# Nanobody mutations at a helical surface of a bacterial monooxygenase

The target is a bacterial antibiotic biosynthesis monooxygenase. The site is largely helical, with nonpolar side chains lying among charged and polar ones. All structures and binding effects described here are computed predictions, not measurements.

Target sequence: MSQIAIIVEFQLEPGKQAQFEKLIRAHAERSLKEEKGCLRFEVLQAIDSDGSLIADCIWLTELYESAEAVKEHEDSPRMPILGEAIGSLVANKRLIKAAII

Starting nanobody: EVQLVESGGGLVQAGGSLRLSCVASGIDIEDDLMAWYRQPPGNERDWVATIDGSDTDYADSVKGRFTVSRDNAKNTLYLQMNSLEPEDTATYYCWDYDEEIWGQGTLVTVSS

Numbering is sequential along each chain and follows no antibody scheme. Each round mutates the incumbent, the best binder so far.

## The CDRs around target Lys22

Round 1 changes leucine 33 to isoleucine in CDR1 and aspartate 57 to serine in CDR2. The leucine rests on target Lys22, and the aspartate grazes target Gln19. The pair is predicted to be severely damaging, leaving no reliable placement from which to judge either mutation.

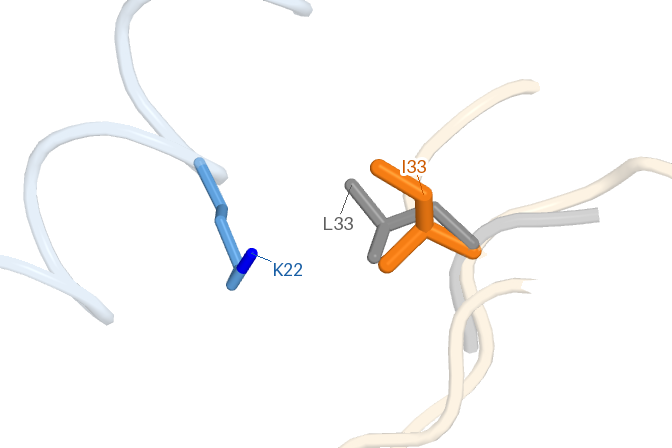
Leucine 33 to isoleucine, overlaid on the earlier pose beside target Lys22, with the old side chain gray, the new one orange and the target blue. The close-ups each come from a single predicted structure, whose polar contacts are dashed; a bond that most other predictions lack is treated as absent in the text.

Round 2 combines leucine 33 to tyrosine and aspartate 57 to glutamate with glutamate 100 to methionine in CDR3. Binder Glu100 hydrogen-bonds to target His27 and forms a salt bridge with target Arg78. The set is predicted to be damaging. The tyrosine reaches target Gln19, Lys22 and Leu23, and the methionine meets target Arg78, Ile81 and Leu82. Lost salt bridges, including one from binder Glu99 to target Arg30, may offset these gains.

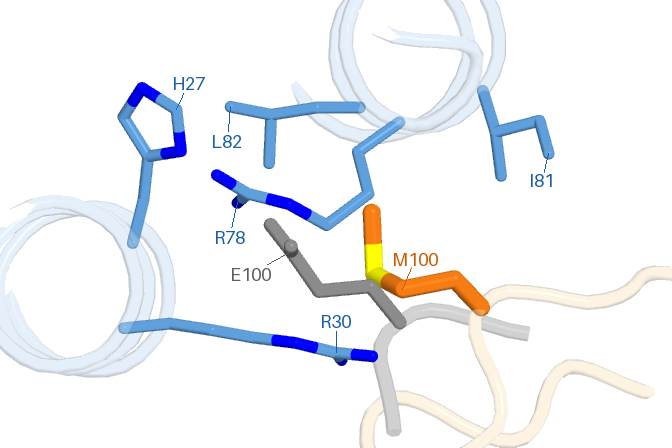
Glutamate 100 to methionine, near target His27, Arg78, Ile81 and Leu82.

Round 3 changes tyrosine 97 to isoleucine, replacing a CDR3 ring that lies against target Lys22 and Leu23. The predicted effect is strongly damaging. No dependable pose emerges, so the starting design may rely on that ring.

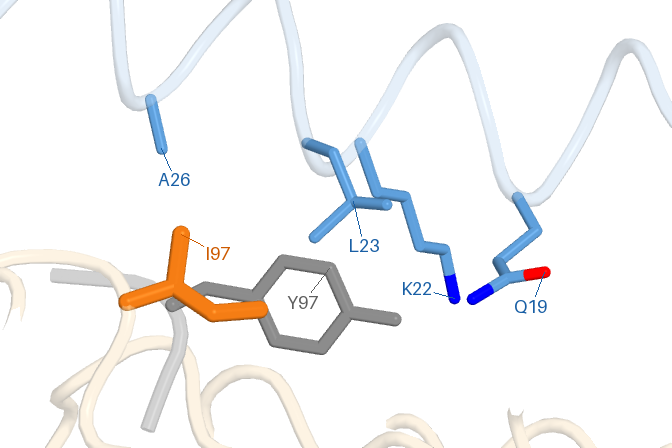
Tyrosine 97 to isoleucine, near target Lys22 and Leu23.

Round 4 brings leucine 33 to glutamate, tryptophan 95 to phenylalanine and tyrosine 97 to tryptophan. Binder Leu33 and Tyr97 share target Lys22, while CDR3's Trp95 covers target Leu23, Ile81 and Ala85. Together they are predicted to be highly damaging, and the complex is too uncertain to show why.

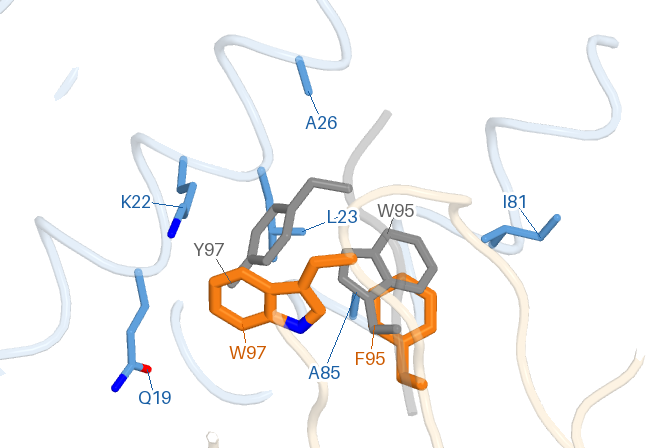
Tyrosine 97 to tryptophan and tryptophan 95 to phenylalanine, near target Lys22, Leu23, Ile81 and Ala85.

Round 5 changes leucine 33 to phenylalanine, aspartate 52 to tyrosine and aspartate 98 to asparagine. Binder Leu33 touches target Lys22, CDR2's Asp52 pairs with that lysine's charge, and the backbone of CDR3's Asp98 bonds to target Arg30. This is predicted to be severely damaging. Two added rings might crowd the lysine, but there is no trustworthy pose to check.

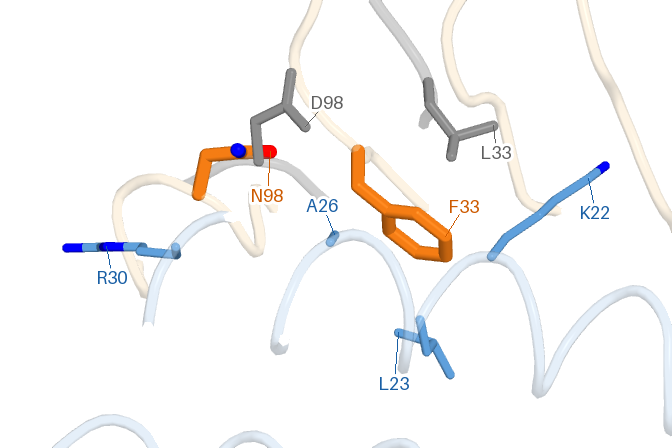
Leucine 33 to phenylalanine and aspartate 98 to asparagine, near target Lys22 and Arg30.

## CDR3 across the target helices

Round 6 pairs tryptophan 95 to phenylalanine with glutamate 100 to methionine. The tryptophan lies on target Leu23, Ile81 and Ala85, and the glutamate engages target His27 and Arg78. The pair is predicted to be strongly advantageous and becomes the incumbent. The phenylalanine sits on target Ile81 and Ala85, and the methionine along target Arg78, Ile81 and Leu82. Binder Asp46 also gains a salt bridge to target Lys16. A smaller ring and a flexible nonpolar chain may fit this hydrophobic patch better, though neither can be credited alone.

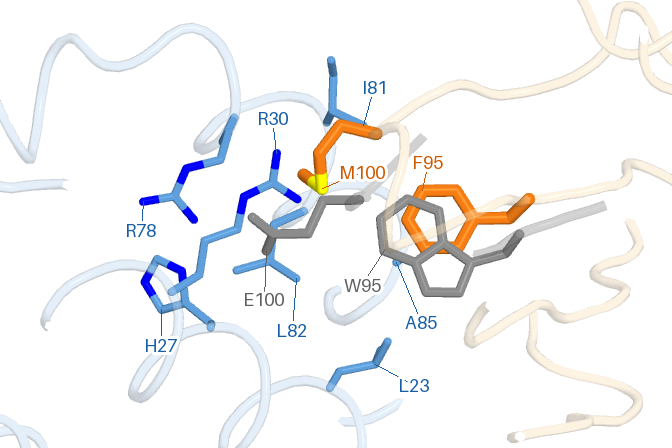
Glutamate 100 to methionine and tryptophan 95 to phenylalanine, near target Arg78, Ile81, Leu82 and Ala85.

Round 7 introduces leucine 33 to tyrosine, tyrosine 97 to isoleucine and aspartate 98 to glutamate. In the incumbent, the leucine touches target Lys22, the tyrosine contacts target Ala26, His27, Arg30 and Leu82, and the aspartate's backbone bonds to Arg30. The combination is predicted to be advantageous, and all three mutations carry forward. Binder positions 33 and 98 keep their contacts, Ile97 settles on target Lys22 and Leu23, and binder Phe95 now reaches that leucine. The same isoleucine was strongly damaging in round 3, so its value appears to depend on its neighbors.

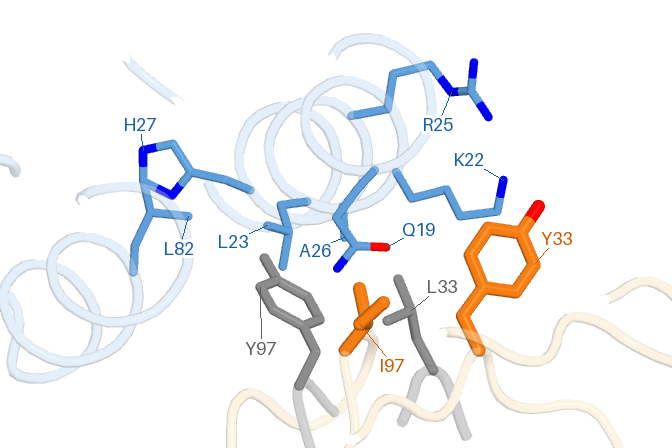
Tyrosine 97 to isoleucine and leucine 33 to tyrosine, near target Lys22, Leu23 and Ala26.

## Contacts with target Lys22 and Leu23

Round 8 changes isoleucine 97 to glutamate, where it rests on target Lys22 and Leu23. The mutation is predicted to be damaging. The glutamate gains a hydrogen bond to target Gln19, but binder Phe95 loses target Leu23. A charge probably suits this nonpolar spot poorly.

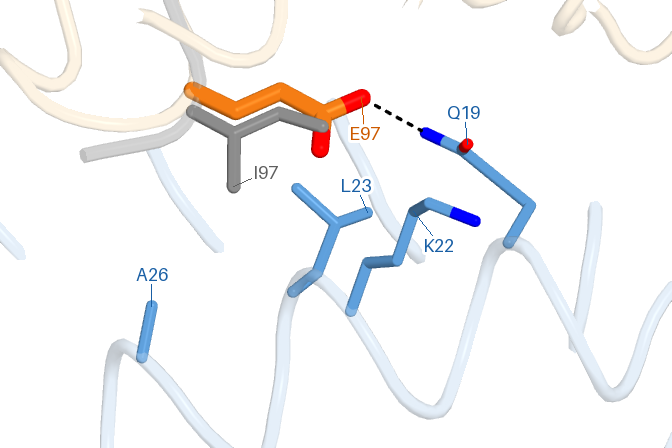
Isoleucine 97 to glutamate, near target Gln19, Lys22 and Leu23.

In round 9, aspartate 52 to tryptophan enlarges a residue lying against target Lys22. It is predicted to be tolerated, with essentially no change, and the incumbent stays. The ring keeps the lysine contact, suggesting room for bulk but little benefit.

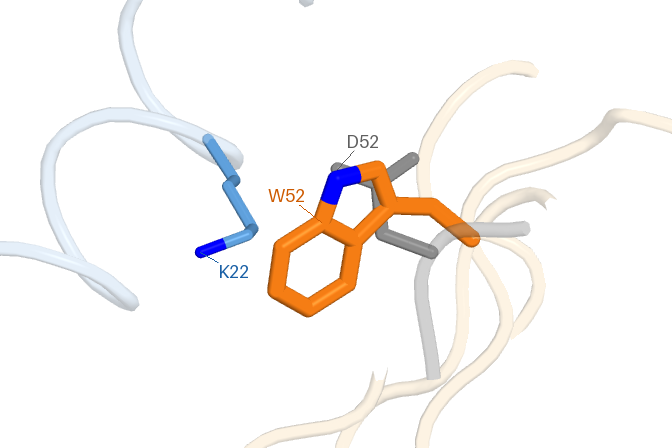
Aspartate 52 to tryptophan, beside target Lys22.

Round 10 changes isoleucine 97 to phenylalanine over target Lys22 and Leu23. A strongly damaging effect is predicted. The ring retains both contacts, but binder Thr50 loses its hold on target Gln19 and Lys22, perhaps because the added bulk displaces CDR2.

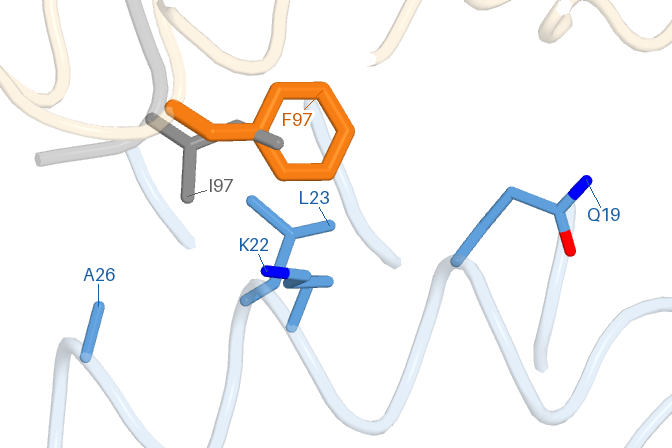
Isoleucine 97 to phenylalanine, near target Gln19, Lys22 and Leu23.

## The patch around target Ile81

Round 11 combines threonine 50 to valine, phenylalanine 95 to isoleucine and isoleucine 97 to threonine. Binder Thr50 hydrogen-bonds to target Gln19, and the other two together cover target Lys22, Leu23, Ile81 and Ala85. The trio is predicted to be severely damaging. Without a credible pose, the causes cannot be separated.

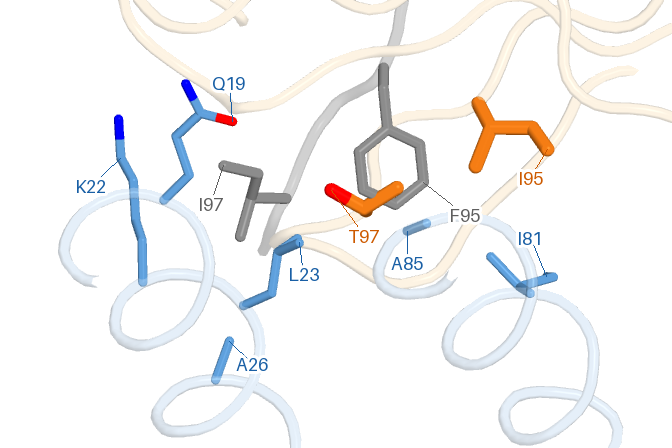
Isoleucine 97 to threonine and phenylalanine 95 to isoleucine, near target Lys22, Leu23, Ile81 and Ala85.

Round 12 joins aspartate 52 to glutamate, against target Lys22, with phenylalanine 95 to isoleucine, over target Leu23, Ile81 and Ala85. The two are predicted to be highly damaging. The glutamate forms a salt bridge with the lysine, but binder Ile95 only brushes the patch, probably leaving it underfilled.

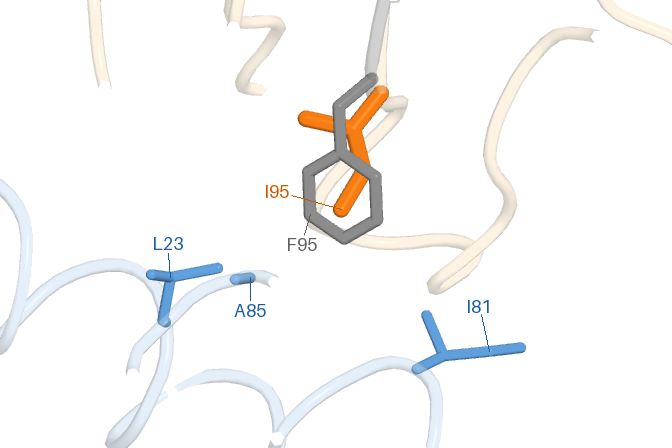
Phenylalanine 95 to isoleucine, near target Leu23, Ile81 and Ala85.

Round 13 changes alanine 35 to valine in CDR1 and phenylalanine 95 to tryptophan. The alanine skims target Gln19, and the phenylalanine covers the same nonpolar patch. The result is predicted to be severely damaging, and the binder cannot be placed reliably. Both side chains grow, so crowding is plausible.

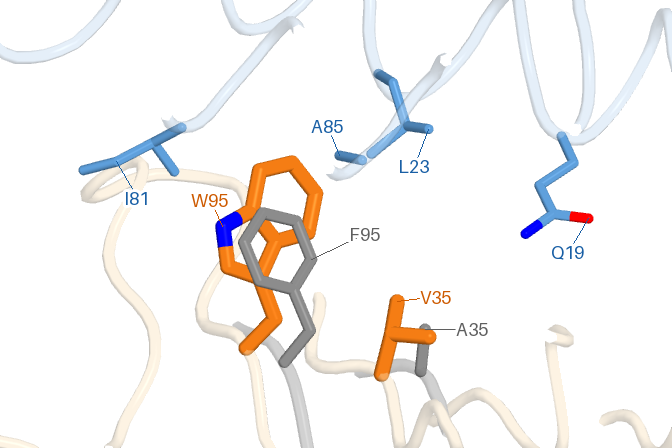
Phenylalanine 95 to tryptophan and alanine 35 to valine, near target Gln19, Leu23, Ile81 and Ala85.

Round 14 returns methionine 100 to glutamate, where it contacts target Ile81 and Leu82. The reversal is predicted to be tolerated, with no clear difference, so methionine remains. The glutamate recovers its hydrogen bond to target His27 and salt bridge to target Arg78, apparently compensating for the lost nonpolar contact.

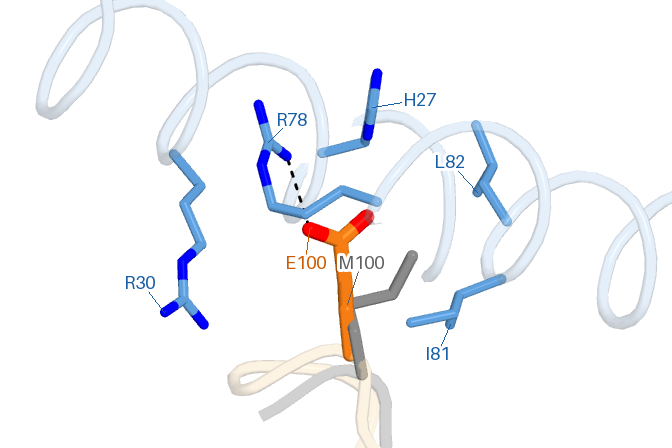
Methionine 100 to glutamate, near target His27, Arg78, Ile81 and Leu82.

## The helix bearing target Gln19 and Lys22

Round 15 changes threonine 50 to asparagine. The threonine hydrogen-bonds to target Gln19 and leans on target Lys22. This single mutation is predicted to be strongly damaging. Asparagine scarcely reaches either, and binder Tyr37 also loses its bond to target Gln19, suggesting that shape matters here as well as polarity.

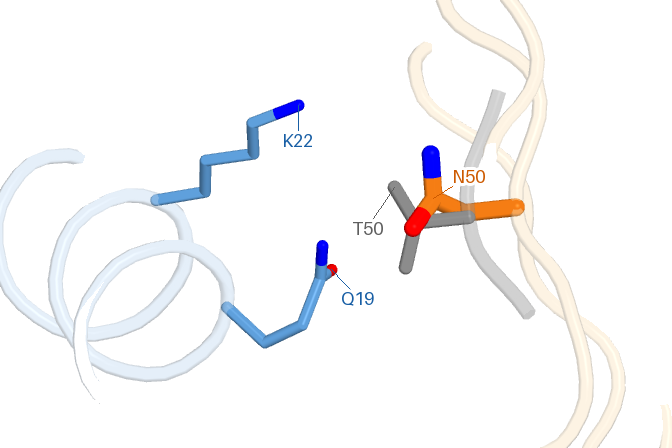
Threonine 50 to asparagine, near target Gln19 and Lys22.

Round 16 brings tyrosine 33 to glutamine, isoleucine 97 to valine and glutamate 99 to isoleucine. The first two touch target Lys22, and the third bonds through its backbone to target Arg30. The set is predicted to be damaging. Binder positions 33 and 99 keep their contacts, but the valine retains only target Leu23, and binder Met100 loses target Ile81. Looser packing may be responsible.

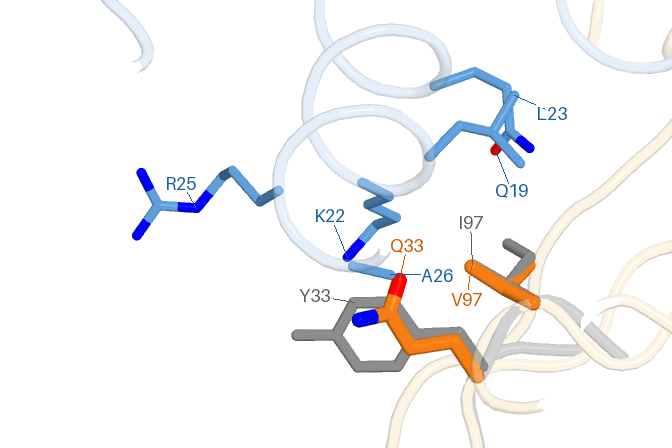
Isoleucine 97 to valine and tyrosine 33 to glutamine, near target Lys22 and Leu23.

Round 17 changes tyrosine 33 to asparagine, replacing a ring that rests on target Lys22. The mutation is predicted to be advantageous and enters the incumbent. Asparagine hardly contacts the lysine, while binder Asp52 regains its salt bridge to it. The smaller residue may leave room for that pairing, although round 16 restored the same bridge without an overall gain.

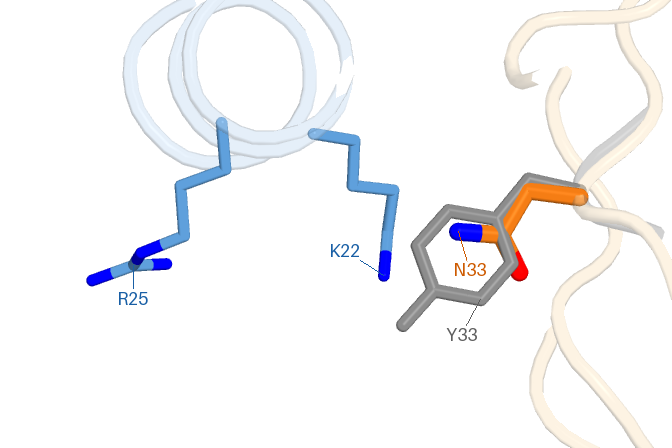
Tyrosine 33 to asparagine, near target Lys22 and Arg25.

Round 18 pairs aspartate 52 to tryptophan with isoleucine 97 to arginine. The aspartate holds that salt bridge, and the isoleucine lies on target Lys22 and Leu23. The pair is predicted to be severely damaging, and no convincing complex results. Removing a negative charge and adding a positive one beside the lysine may be unfavorable.

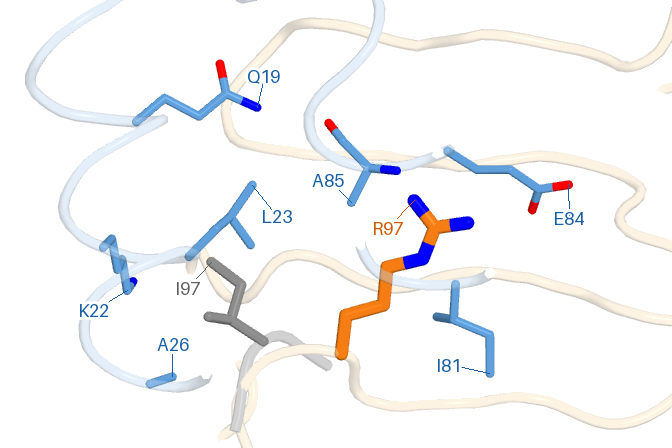
Isoleucine 97 to arginine, near target Lys22, Leu23 and Glu84.

## The whole interface

The best design is the round 17 incumbent, with Asn33, Phe95, Ile97, Glu98 and Met100. Together these mutations are predicted to be strongly advantageous over the start, and the interface is modelled with confidence.

Final nanobody: EVQLVESGGGLVQAGGSLRLSCVASGIDIEDDNMAWYRQPPGNERDWVATIDGSDTDYADSVKGRFTVSRDNAKNTLYLQMNSLEPEDTATYYCFDIEEMIWGQGTLVTVSS

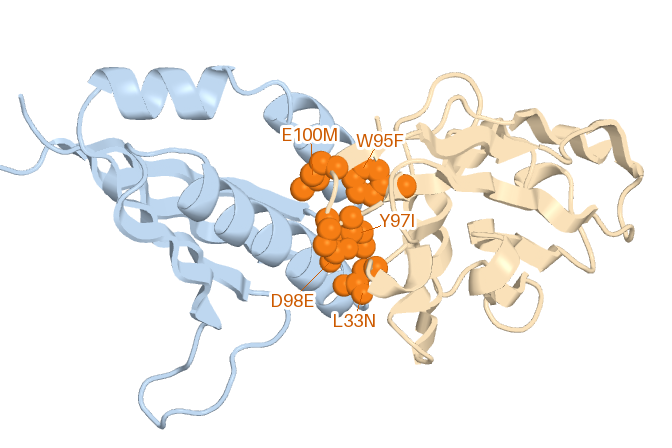
The final complex, with the target pale blue, the binder pale orange and side chains that differ from the start as orange spheres.

The predictions favor a closely fitted nonpolar center: phenylalanine at binder position 95 over target Leu23, Ile81 and Ala85, alongside isoleucine at binder position 97 against target Lys22 and Leu23. Binder position 100 accepts either methionine or glutamate, while positions 98 and 99 hold target Arg30 through their backbones.

Around that center, they favor binder Thr50 for bonding to target Gln19, and a small polar Asn33 with Asp52 free to pair with target Lys22. The binder's framework residues Tyr37, Glu44, Arg45, Trp47 and Trp102 contact target Gln19, Glu84, Ala85 and Ser88, although no round tests them.

In this arrangement, the predictions disfavor a charge or a bulky ring at binder position 97 and asparagine at 50. Isoleucine or tryptophan at 95 also looks best avoided, though both were introduced only alongside other mutations.